The target is a glutaredoxin from Thermodesulfobacteriota.

Target sequence: MLNRHTLPPERVADARKESLAGEEAWKLLAGAREILVAKGKTYQVFDPRTDSKEAILAQALGRTGNLRAPTLRIGDRLLVGFSDSLYSQLVE

Starting antibody Fv, numbered sequentially along each chain: VH: EVQLVESGGGLVQPGGSLRLSCAASGFIFSKYNTHWVRQAPGKGLEWVASISSDLSSTSYADSVKGRFTISADTSKNTAYLQMNSLRAEDTAVYYCARSPNNRFDEDGRPLHYFDYWGQGTLVTVSS VL: DIQMTQSPSSLSASVGDRVTITCRASQSIDVFVAWYQQKPGKAPKLLIYSADELYSGVPSRFSGSRSGTDFTLTISSLQPEDFATYYCQQEIYYPLTFGQGTKVEIK

The predicted pose of the binder on its target:
Amino acid sequence: MLNRHTLPPERVADARKESLAGEEAWKLLAGAREILVAKGKTYQVFDPRTDSKEAILAQALGRTGNLRAPTLRIGDRLLVGFSDSLYSQLVE
Amino acid sequence: EVQLVESGGGLVQPGGSLRLSCAASGFIFSKYNTHWVRQAPGKGLEWVASISSDLSSTSYADSVKGRFTISADTSKNTAYLQMNSLRAEDTAVYYCARSPNNRFDEDGRPLHYFDYWGQGTLVTVSS
Amino acid sequence: DIQMTQSPSSLSASVGDRVTITCRASQSIDVFVAWYQQKPGKAPKLLIYSADELYSGVPSRFSGSRSGTDFTLTISSLQPEDFATYYCQQEIYYPLTFGQGTKVEIK
């Protein structure tokens, strides 16, 4: 369960902004303590120190090879592809 | 390569005991929950027991509660099923299976699909 | 407990046929159904999870869908290696439960 006092999110990737791909996307992802990747009503939690780069990128990149939007930073966590409703349930 | 290898099956009389082992290799054991699923001859699949990847939670089918105990030793990457007070209806092939520990629904509830299975070990309970 | 009721219990089909197998949950489980293939003497193999997500390495002729508490596994063009027994499983509530299985036989 996420802490209710989570820091305000910082948007890192936006559909209207330049996309991150390849090693630049990995550089961002690898720096997080945890990476949460949403798909519909589910999410998957990765630790970049113990989960493979390939497994993380397979979920975190879209079909074009770009980091999925939106990507939000909350403290030392990254949330990739979260809808507003799913995000709200994690931070409540 | 991922492997789950069950052992410890055999012939046992009713009321007897067996301990099954599930030796894991080729993956990070602490990233997966471990499950036992059995299949009686000619029958379907029946979930038996589960242990969470951090060993903090166990669950059992009603048909085995109080008789079976699931455990794991992370230093050996091995899960166990201690089966006591065995009955004829426990006769089955026992599979060890894993589920990723990192998938959740929107309420944070863990999801369990078995992405790898061992080849099973036969337990026969007969006079 | 959630009962998973699978139909049909068996079917006969020819190579190239479209095959559909149905699984009904006794109560709402959202999309959280997995499908497995099992050949005689072998362990089950995962095909589909979360109703319609194809597991890595599984041929694209396999697909899944959901309508309410009804879940469907479809094989678009049956191949010789697809003759097996298929099981659904609900992923989320203990006790975890399987359907009774559907045996797909060659006609």
């Amino acid at each position: 369960m996420l802490n209710r006092h989570t820091l305000p999110p910082e948007r890192v990737a936006d559909a209207r902004k330049e996309s991150l791909a390849g090693e630049e996307a990995w550089k961002l992802l690898a720096g997080a303590r945890e990476i949460l990747v949403a798909k519909g009503k589910t999410y998957q939690v990765f630790d970049p120190r113990t989960d493979s780069k390939e497994a993380i990128l397979a979920q975190a990149l879209g079909r074009t090879g770009n980091l999925r939007a939106p990507t939000l930073r909350i403290g030392d966590r990254l949330l990739v592809g979260f809808s507003d409703s799913l995000y709200s349930q994690l931070v409540e | 390569e991922v492997q789950l290898v069950e052992s410890g099956g055999g012939l046992v009389q009713p009321g007897g005991s067996l301990r099954l082992s599930c030796a894991a290799s080729g993956f990070i054991f602490s990233k997966y929950n471990t499950h036992w699923v059995r299949q009686a001859p000619g029958k379907g699949l029946e979930w038996v027991a589960s242990i969470s990847s951090d060993l903090s939670s166990t669950s059992y089918a009603d048909s085995v509660k109080g008789r079976f105990t699931i455990s794991a030793d992370t230093s050996k990457n091995t899960a166990y099923l201690q089966m006591n007070s065995l009955r004829a209806e426990d006769t089955a092939v026992y599979y060890c299976a894993r589920s990723p520990n990192n998938r959740f629904d929107e309420d944070g509830r863990p999801l369990h699909y078995f992405d790898y299975w061992g080849q099973g070990t036969l337990v026969t309970v007969s006079s | 407990d959630i009962q998973m009721t699978q139909s049909p219990s068996s079917l006969s089909a020819s190579v190239g046929d479209r095959v559909t197998i149905t699984c009904r949950a006794s109560q709402s489980i959202d999309v959280f159904v997995a499908w497995y293939q099992q050949k005689p003497g072998k362990a089950p193999k995962l095909l589909i999870y979360s109703a319609d997500e194809l597991y890595s390495g599984v041929p694209s002729r396999f697909s899944g869908s959901r309508s309410g508490t009804d879940f469907t596994l479809t094989i678009s063009s049956l191949q010789p290696e697809d003759f097996a027994t298929y099981y659904c499983q609900q992923e989320i509530y203990y006790p975890l439960t399987f359907g009774q299985g559907t045996k797909v036989e060659i006609k």

All structures here were computed, so every effect on binding is a prediction, not a measurement.

In the first round, heavy-chain Lys31Arg greatly underperformed the starting design in silico. In CDR-H1, the lysine had hydrogen-bonded to target Thr50, formed a salt bridge with Asp51 and packed against both loop residues. Arginine kept the charge, yet the complex could not be modelled reliably, suggesting that its broader, flat tip fitted poorly.

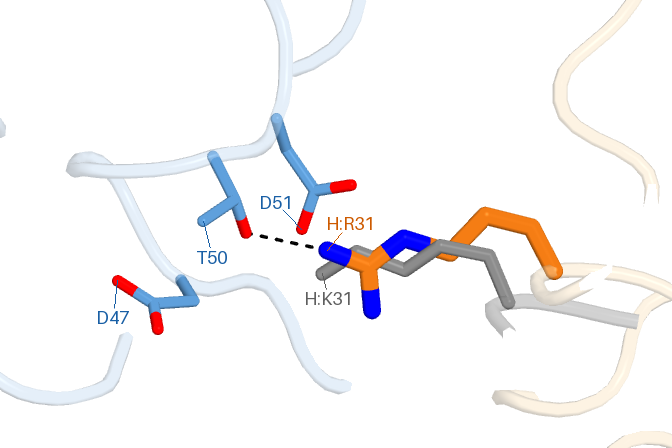
Heavy-chain Lys31Arg near target Asp47, Thr50 and Asp51, with the old side chain gray, the new one orange and target residues blue. Here and below, any dashes link polar atoms that lie close in one sampled model; only those that persist from model to model count as bonds in the text.

Heavy-chain Lys31Thr was computed to be highly unfavorable. Threonine is neutral and probably too short to reach target Thr50 and Asp51, and again no dependable binding mode emerged. The site appeared to need both the charge and the slender shape of lysine.

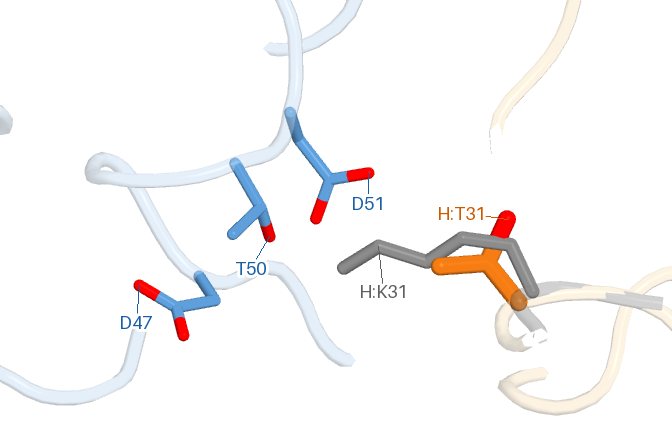
Heavy-chain Lys31Thr with target Asp47, Thr50 and Asp51.

With heavy-chain Arg103Leu, predicted affinity increased, and the variant became the parent. This CDR-H3 arginine had hydrogen-bonded to target Thr42 and Gln44, whereas leucine retained only the packing against Gln44. Exposed hydrogen bonds compete with water, so a compact nonpolar contact may have been worth more, especially near a strand already bearing positive charge.

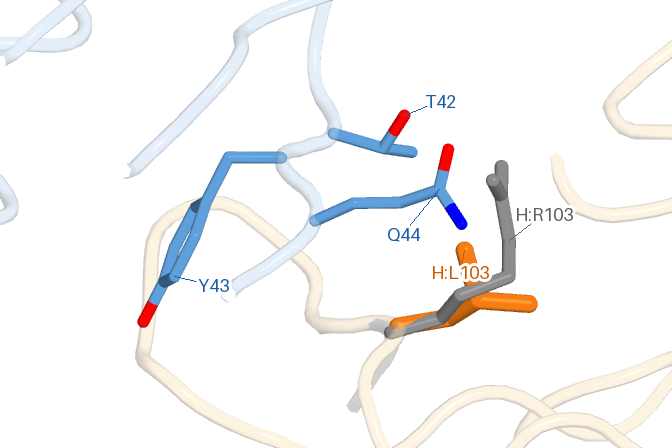
Heavy-chain Arg103Leu beside target Thr42, Tyr43 and Gln44.

Heavy-chain Leu103Gly+Gly108Val made the modelled interface deteriorate sharply, leaving no credible placement on the target. The pair removed the side chain that had rested on target Gln44 and added a branched one where glycine had grazed Tyr43. Either replacement could have been responsible.

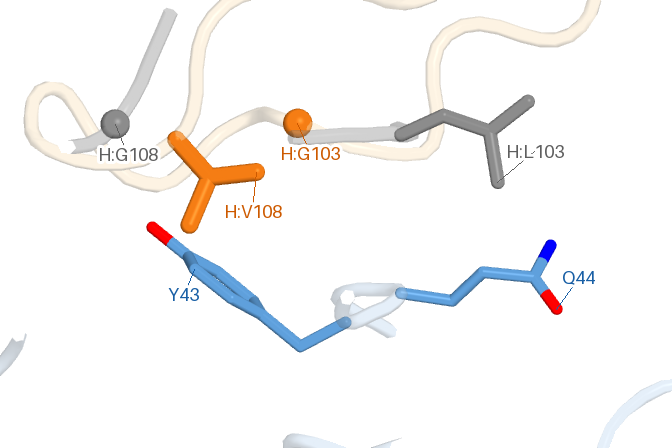
Heavy-chain Leu103Gly+Gly108Val laid onto the parent's pose, with target Tyr43 and Gln44.

Heavy-chain Gly108Phe alone also fell far short of the parent in silico. The glycine's faint contact with target Tyr43 gave way to an unreliable complex. Since both variants with a side chain here fared badly, CDR-H3 may have needed glycine's small size or backbone freedom.

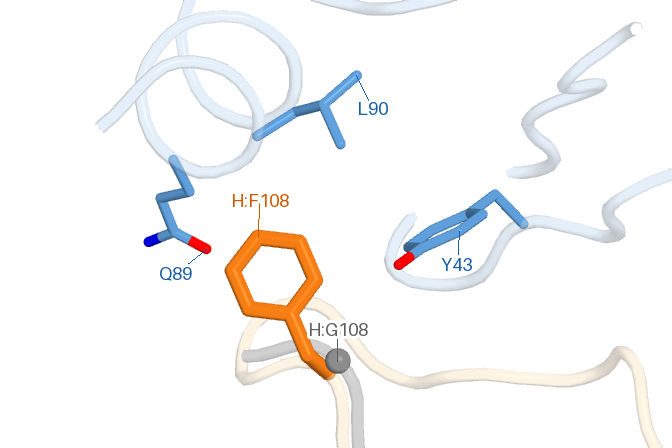
Heavy-chain Gly108Phe near target Tyr43, Gln89 and Leu90.

Predicted affinity decreased steeply with heavy-chain Phe104Thr. Phenylalanine had paired its backbone with that of target Tyr43 while packing against Tyr43 and Val45, neighbors on one face of the strand. The variant had no well-defined pose, plausibly because a small polar residue could not cover this hydrophobic patch.

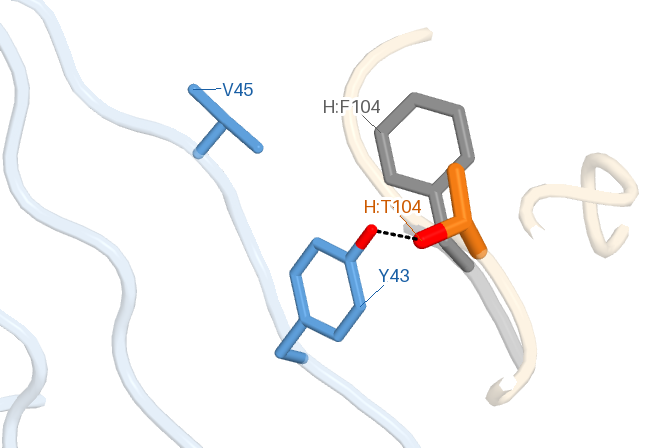
Heavy-chain Phe104Thr with target Tyr43 and Val45.

The next round, heavy-chain Asn102Ile + light-chain Ser50Gln, proved strongly unfavorable in the calculations. Asn102 had hydrogen-bonded to target Gln44, packed against Val45 and engaged the Val45 backbone through both its main chain and its side chain. Light-chain Ser50, in CDR-L2, had only brushed target Thr42. No trustworthy complex resulted. Isoleucine lacks a hydrogen-bonding side chain, making it the likelier cause, though it was not tested alone.

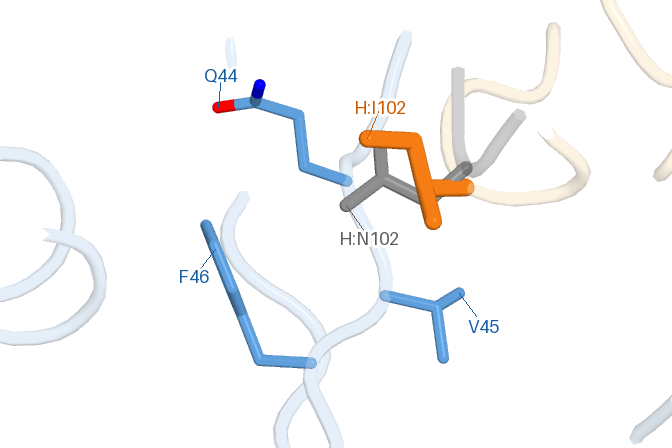
Heavy-chain Asn102Ile beside target Gln44, Val45 and Phe46.

Heavy-chain Asp107Ser + light-chain Ser50Gln outperformed the parent in silico, and both replacements were carried forward. Asp107 had lightly touched target Gln89, while serine made no lasting contact. Gln50 skimmed target Thr42 much as Ser50 had. Elsewhere, light-chain Arg66 no longer sat close to the similarly charged target Lys41. Relief of that repulsion may have helped, but the contacts at the replaced positions did not explain the gain.

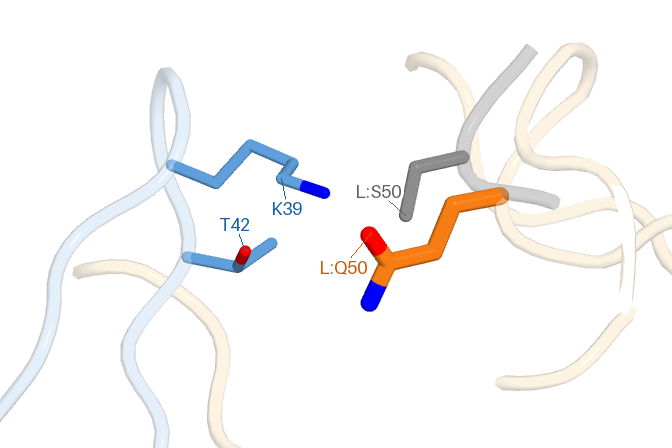
Light-chain Ser50Gln with target Lys39 and Thr42.

The modelled interface deteriorated severely under heavy-chain Asn102Ile+Leu111Asn, and the binder's placement became uncertain. The pair removed the amide that had bonded to the backbone of target Val45 and made the side chain lying against Thr42 polar. Ile102 had now appeared in two poor variants, strengthening the suspicion against it without clearing Asn111.

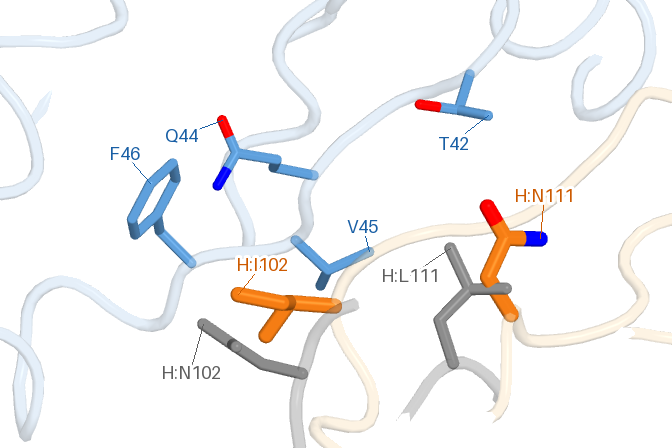
Heavy-chain Asn102Ile+Leu111Asn with target Thr42, Gln44, Val45 and Phe46.

Light-chain Tyr94Phe left predicted affinity essentially unchanged and was not adopted. Neither residue at this CDR-L3 position touched the target consistently, so the hydroxyl apparently contributed little.

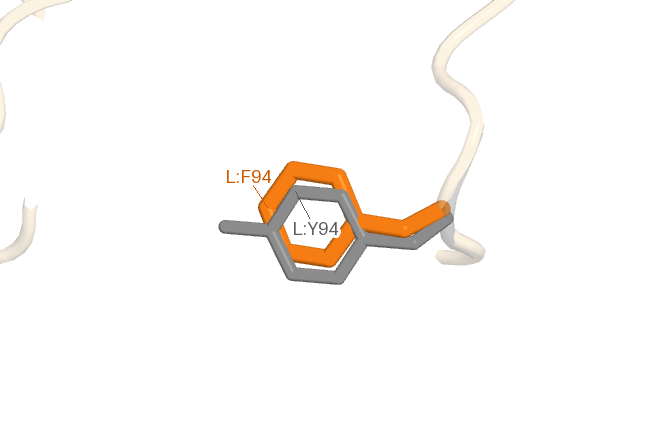
Light-chain Tyr94Phe, with no target residue near enough to draw.

Heavy-chain Glu106Leu was computed to be favorable and gave the new parent. Glutamate had packed against target Lys41 and shared a backbone hydrogen bond with it, without forming a salt bridge. Leucine lost that bond but kept the packing and also met Leu86 and Gln89 on a target helix. A nonpolar side chain probably suited the space between the lysine's hydrocarbon stem and Leu86 better than a carboxylate did.

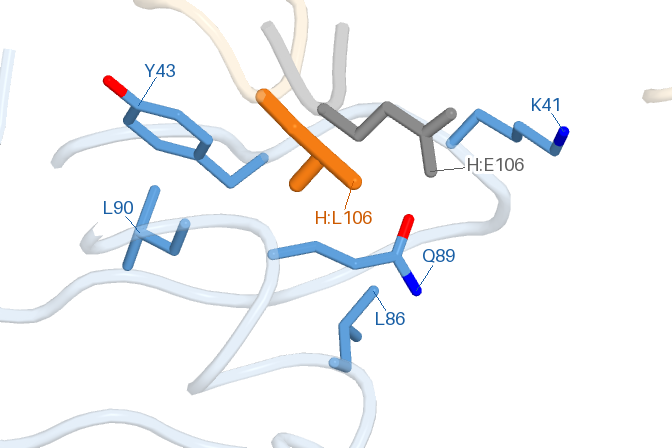
Heavy-chain Glu106Leu among target Lys41, Tyr43, Leu86, Gln89 and Leu90.

Heavy-chain Pro100Arg performed on a par with the parent in silico and was set aside. Proline, early in CDR-H3, had made no persistent target contact, and arginine just reached target Gln44. Light-chain Glu53 meanwhile stopped packing against target Lys39, with no evident net cost.

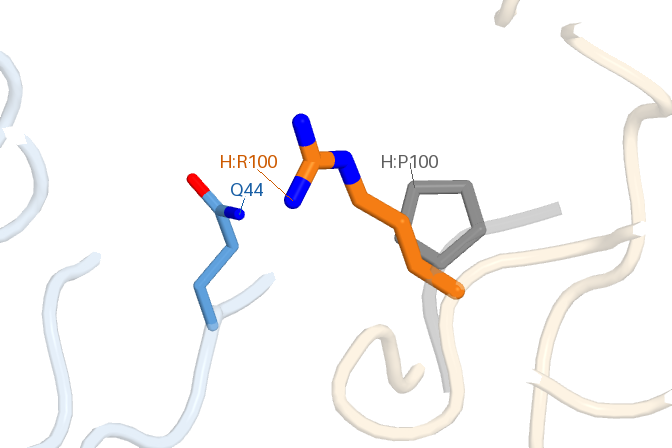
Heavy-chain Pro100Arg near target Gln44.

The reversion light-chain Gln50Ser was computed to be neutral, so the parent kept glutamine. Serine gave up only glancing contacts with target Lys39 and Thr42. This suggested that heavy-chain Asp107Ser had supplied the earlier paired gain, although heavy-chain position 106 had changed in the meantime.

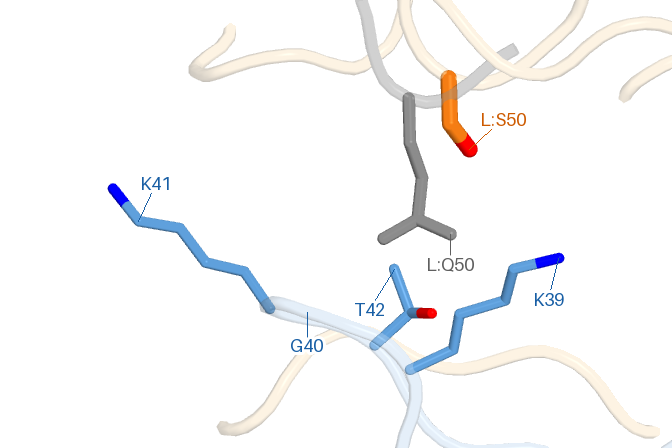
Light-chain Gln50Ser beside target Lys39, Gly40, Lys41 and Thr42.

A large decrease in predicted affinity followed heavy-chain Asp105Tyr. Aspartate had made only marginal contact with target Lys41 and Tyr43. Tyrosine packed against Lys41, but heavy-chain Asn102 lost its packing on target Gln44, as did light-chain Glu53 on target Lys39. The aspartate may have shaped CDR-H3 or complemented the nearby positive charge, though the contacts alone did not account for so large an effect.

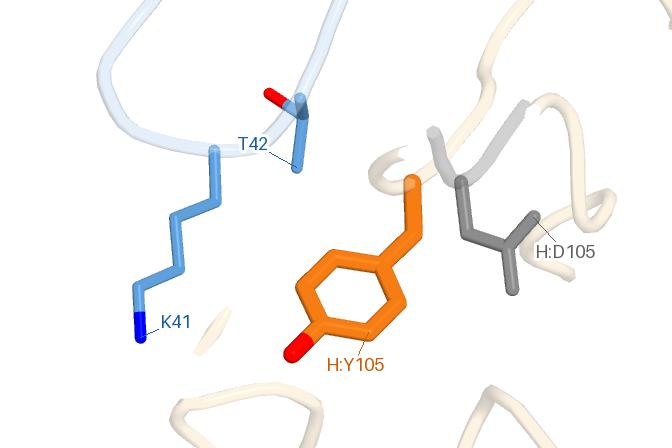
Heavy-chain Asp105Tyr with target Lys41 and Thr42.

With light-chain Glu53Gln, the modelled interface neither improved nor deteriorated, and glutamate stayed. Its packing against target Lys39 dwindled to a light touch with glutamine. The starting design's salt bridge here was already absent from the parent, which may explain why removing the charge mattered so little.

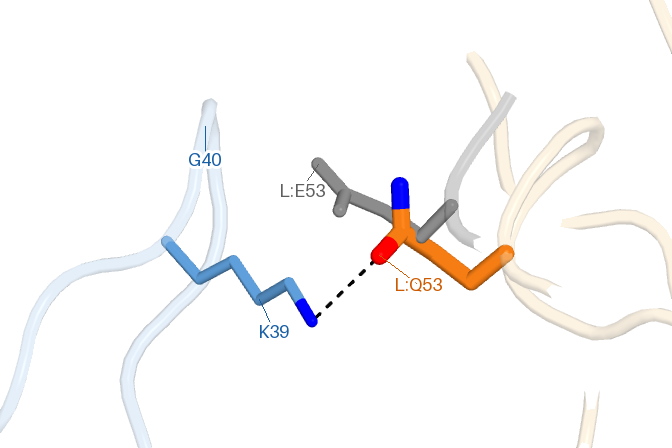
Light-chain Glu53Gln near target Lys39 and Gly40.

Heavy-chain Phe104Ser underperformed the parent by a wide margin in silico. Serine preserved the backbone hydrogen bond and packing with target Tyr43 but no longer reached Val45, and heavy-chain Asn102 ceased to pack against target Gln44. Backbone pairing seemed insufficient without a large side chain covering the strand.

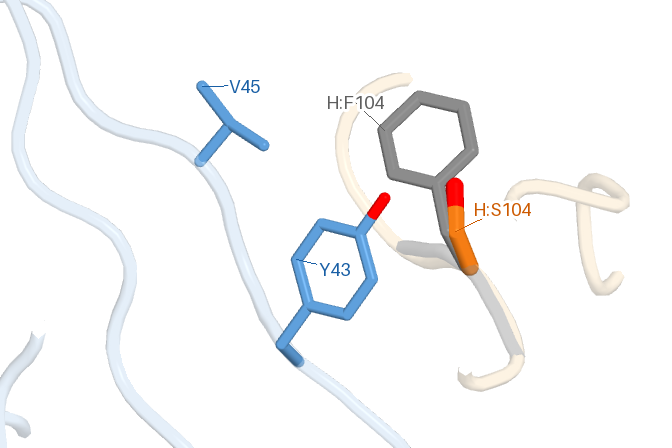
Heavy-chain Phe104Ser with target Tyr43 and Val45.

Predicted affinity held level with heavy-chain Leu55Gly + light-chain Val31Ile, and neither was retained. Position 55 in CDR-H2 had no stable target contact before or after. In CDR-L1, isoleucine gained packing against target Lys41 that valine had lacked, and heavy-chain Leu106 added contact with target Thr42. These gains may have been offset as heavy-chain Asn102 and light-chain Glu53 lost their packing on target Gln44 and Lys39, respectively.

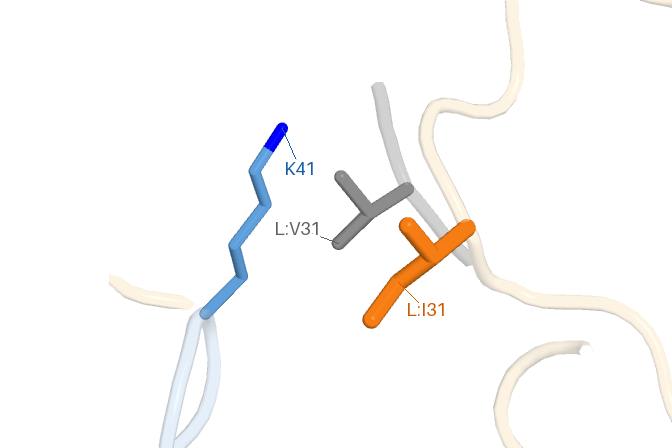
Light-chain Val31Ile beside target Lys41.

For heavy-chain Phe104Val, the computed effect was unfavorable. Valine maintained the backbone bond and packing with target Tyr43 but missed Val45, and a new contact between heavy-chain Leu106 and target Tyr43 did not compensate. The setback was smaller than with serine or threonine, consistent with nonpolar character helping while the ring's reach was still needed.

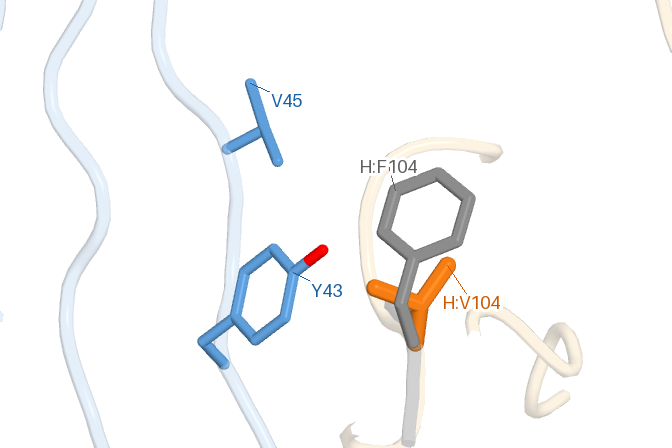
Heavy-chain Phe104Val with target Tyr43 and Val45.

The best design combined heavy-chain Arg103Leu+Glu106Leu+Asp107Ser with light-chain Ser50Gln. It far outperformed the starting design in silico, although confidence in its modelled interface was only moderate.

Its sequence: VH: EVQLVESGGGLVQPGGSLRLSCAASGFIFSKYNTHWVRQAPGKGLEWVASISSDLSSTSYADSVKGRFTISADTSKNTAYLQMNSLRAEDTAVYYCARSPNNLFDLSGRPLHYFDYWGQGTLVTVSS VL: DIQMTQSPSSLSASVGDRVTITCRASQSIDVFVAWYQQKPGKAPKLLIYQADELYSGVPSRFSGSRSGTDFTLTISSLQPEDFATYYCQQEIYYPLTFGQGTKVEIK

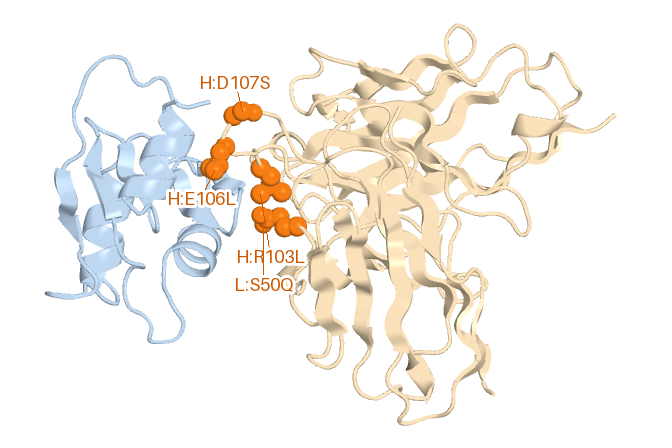
The whole final complex, with the target pale blue, the binder pale orange and side chains that differ from the start as orange spheres.

For this target, the predictions favored a CDR-H3 lying along the strand from Thr42 to Val45, with heavy-chain positions 102 and 104 pairing with its backbone. They favored phenylalanine at 104 to span target Tyr43 and Val45, and probably asparagine at 102 for its side-chain bond to the Val45 backbone. Leucine was preferred to the original charged residues at heavy-chain 103, against target Gln44, and at 106, against target Lys41, Leu86 and Gln89. Heavy-chain Lys31 supplied the charged anchor at target Thr50 and Asp51. Heavy-chain Leu111 and light-chain Phe32 covered target Thr42, though neither was varied alone, and serine seemed preferable to aspartate at heavy-chain 107.

Light-chain positions 50, 53 and 94 and heavy-chain 100 tolerated the replacements tried but offered no predicted gain on their own. In the heavy chain, the models argued against replacing Lys31, even with arginine, shrinking Phe104, or putting bulk at Gly108 or Asp105, two positions that appeared important despite scarcely contacting the target.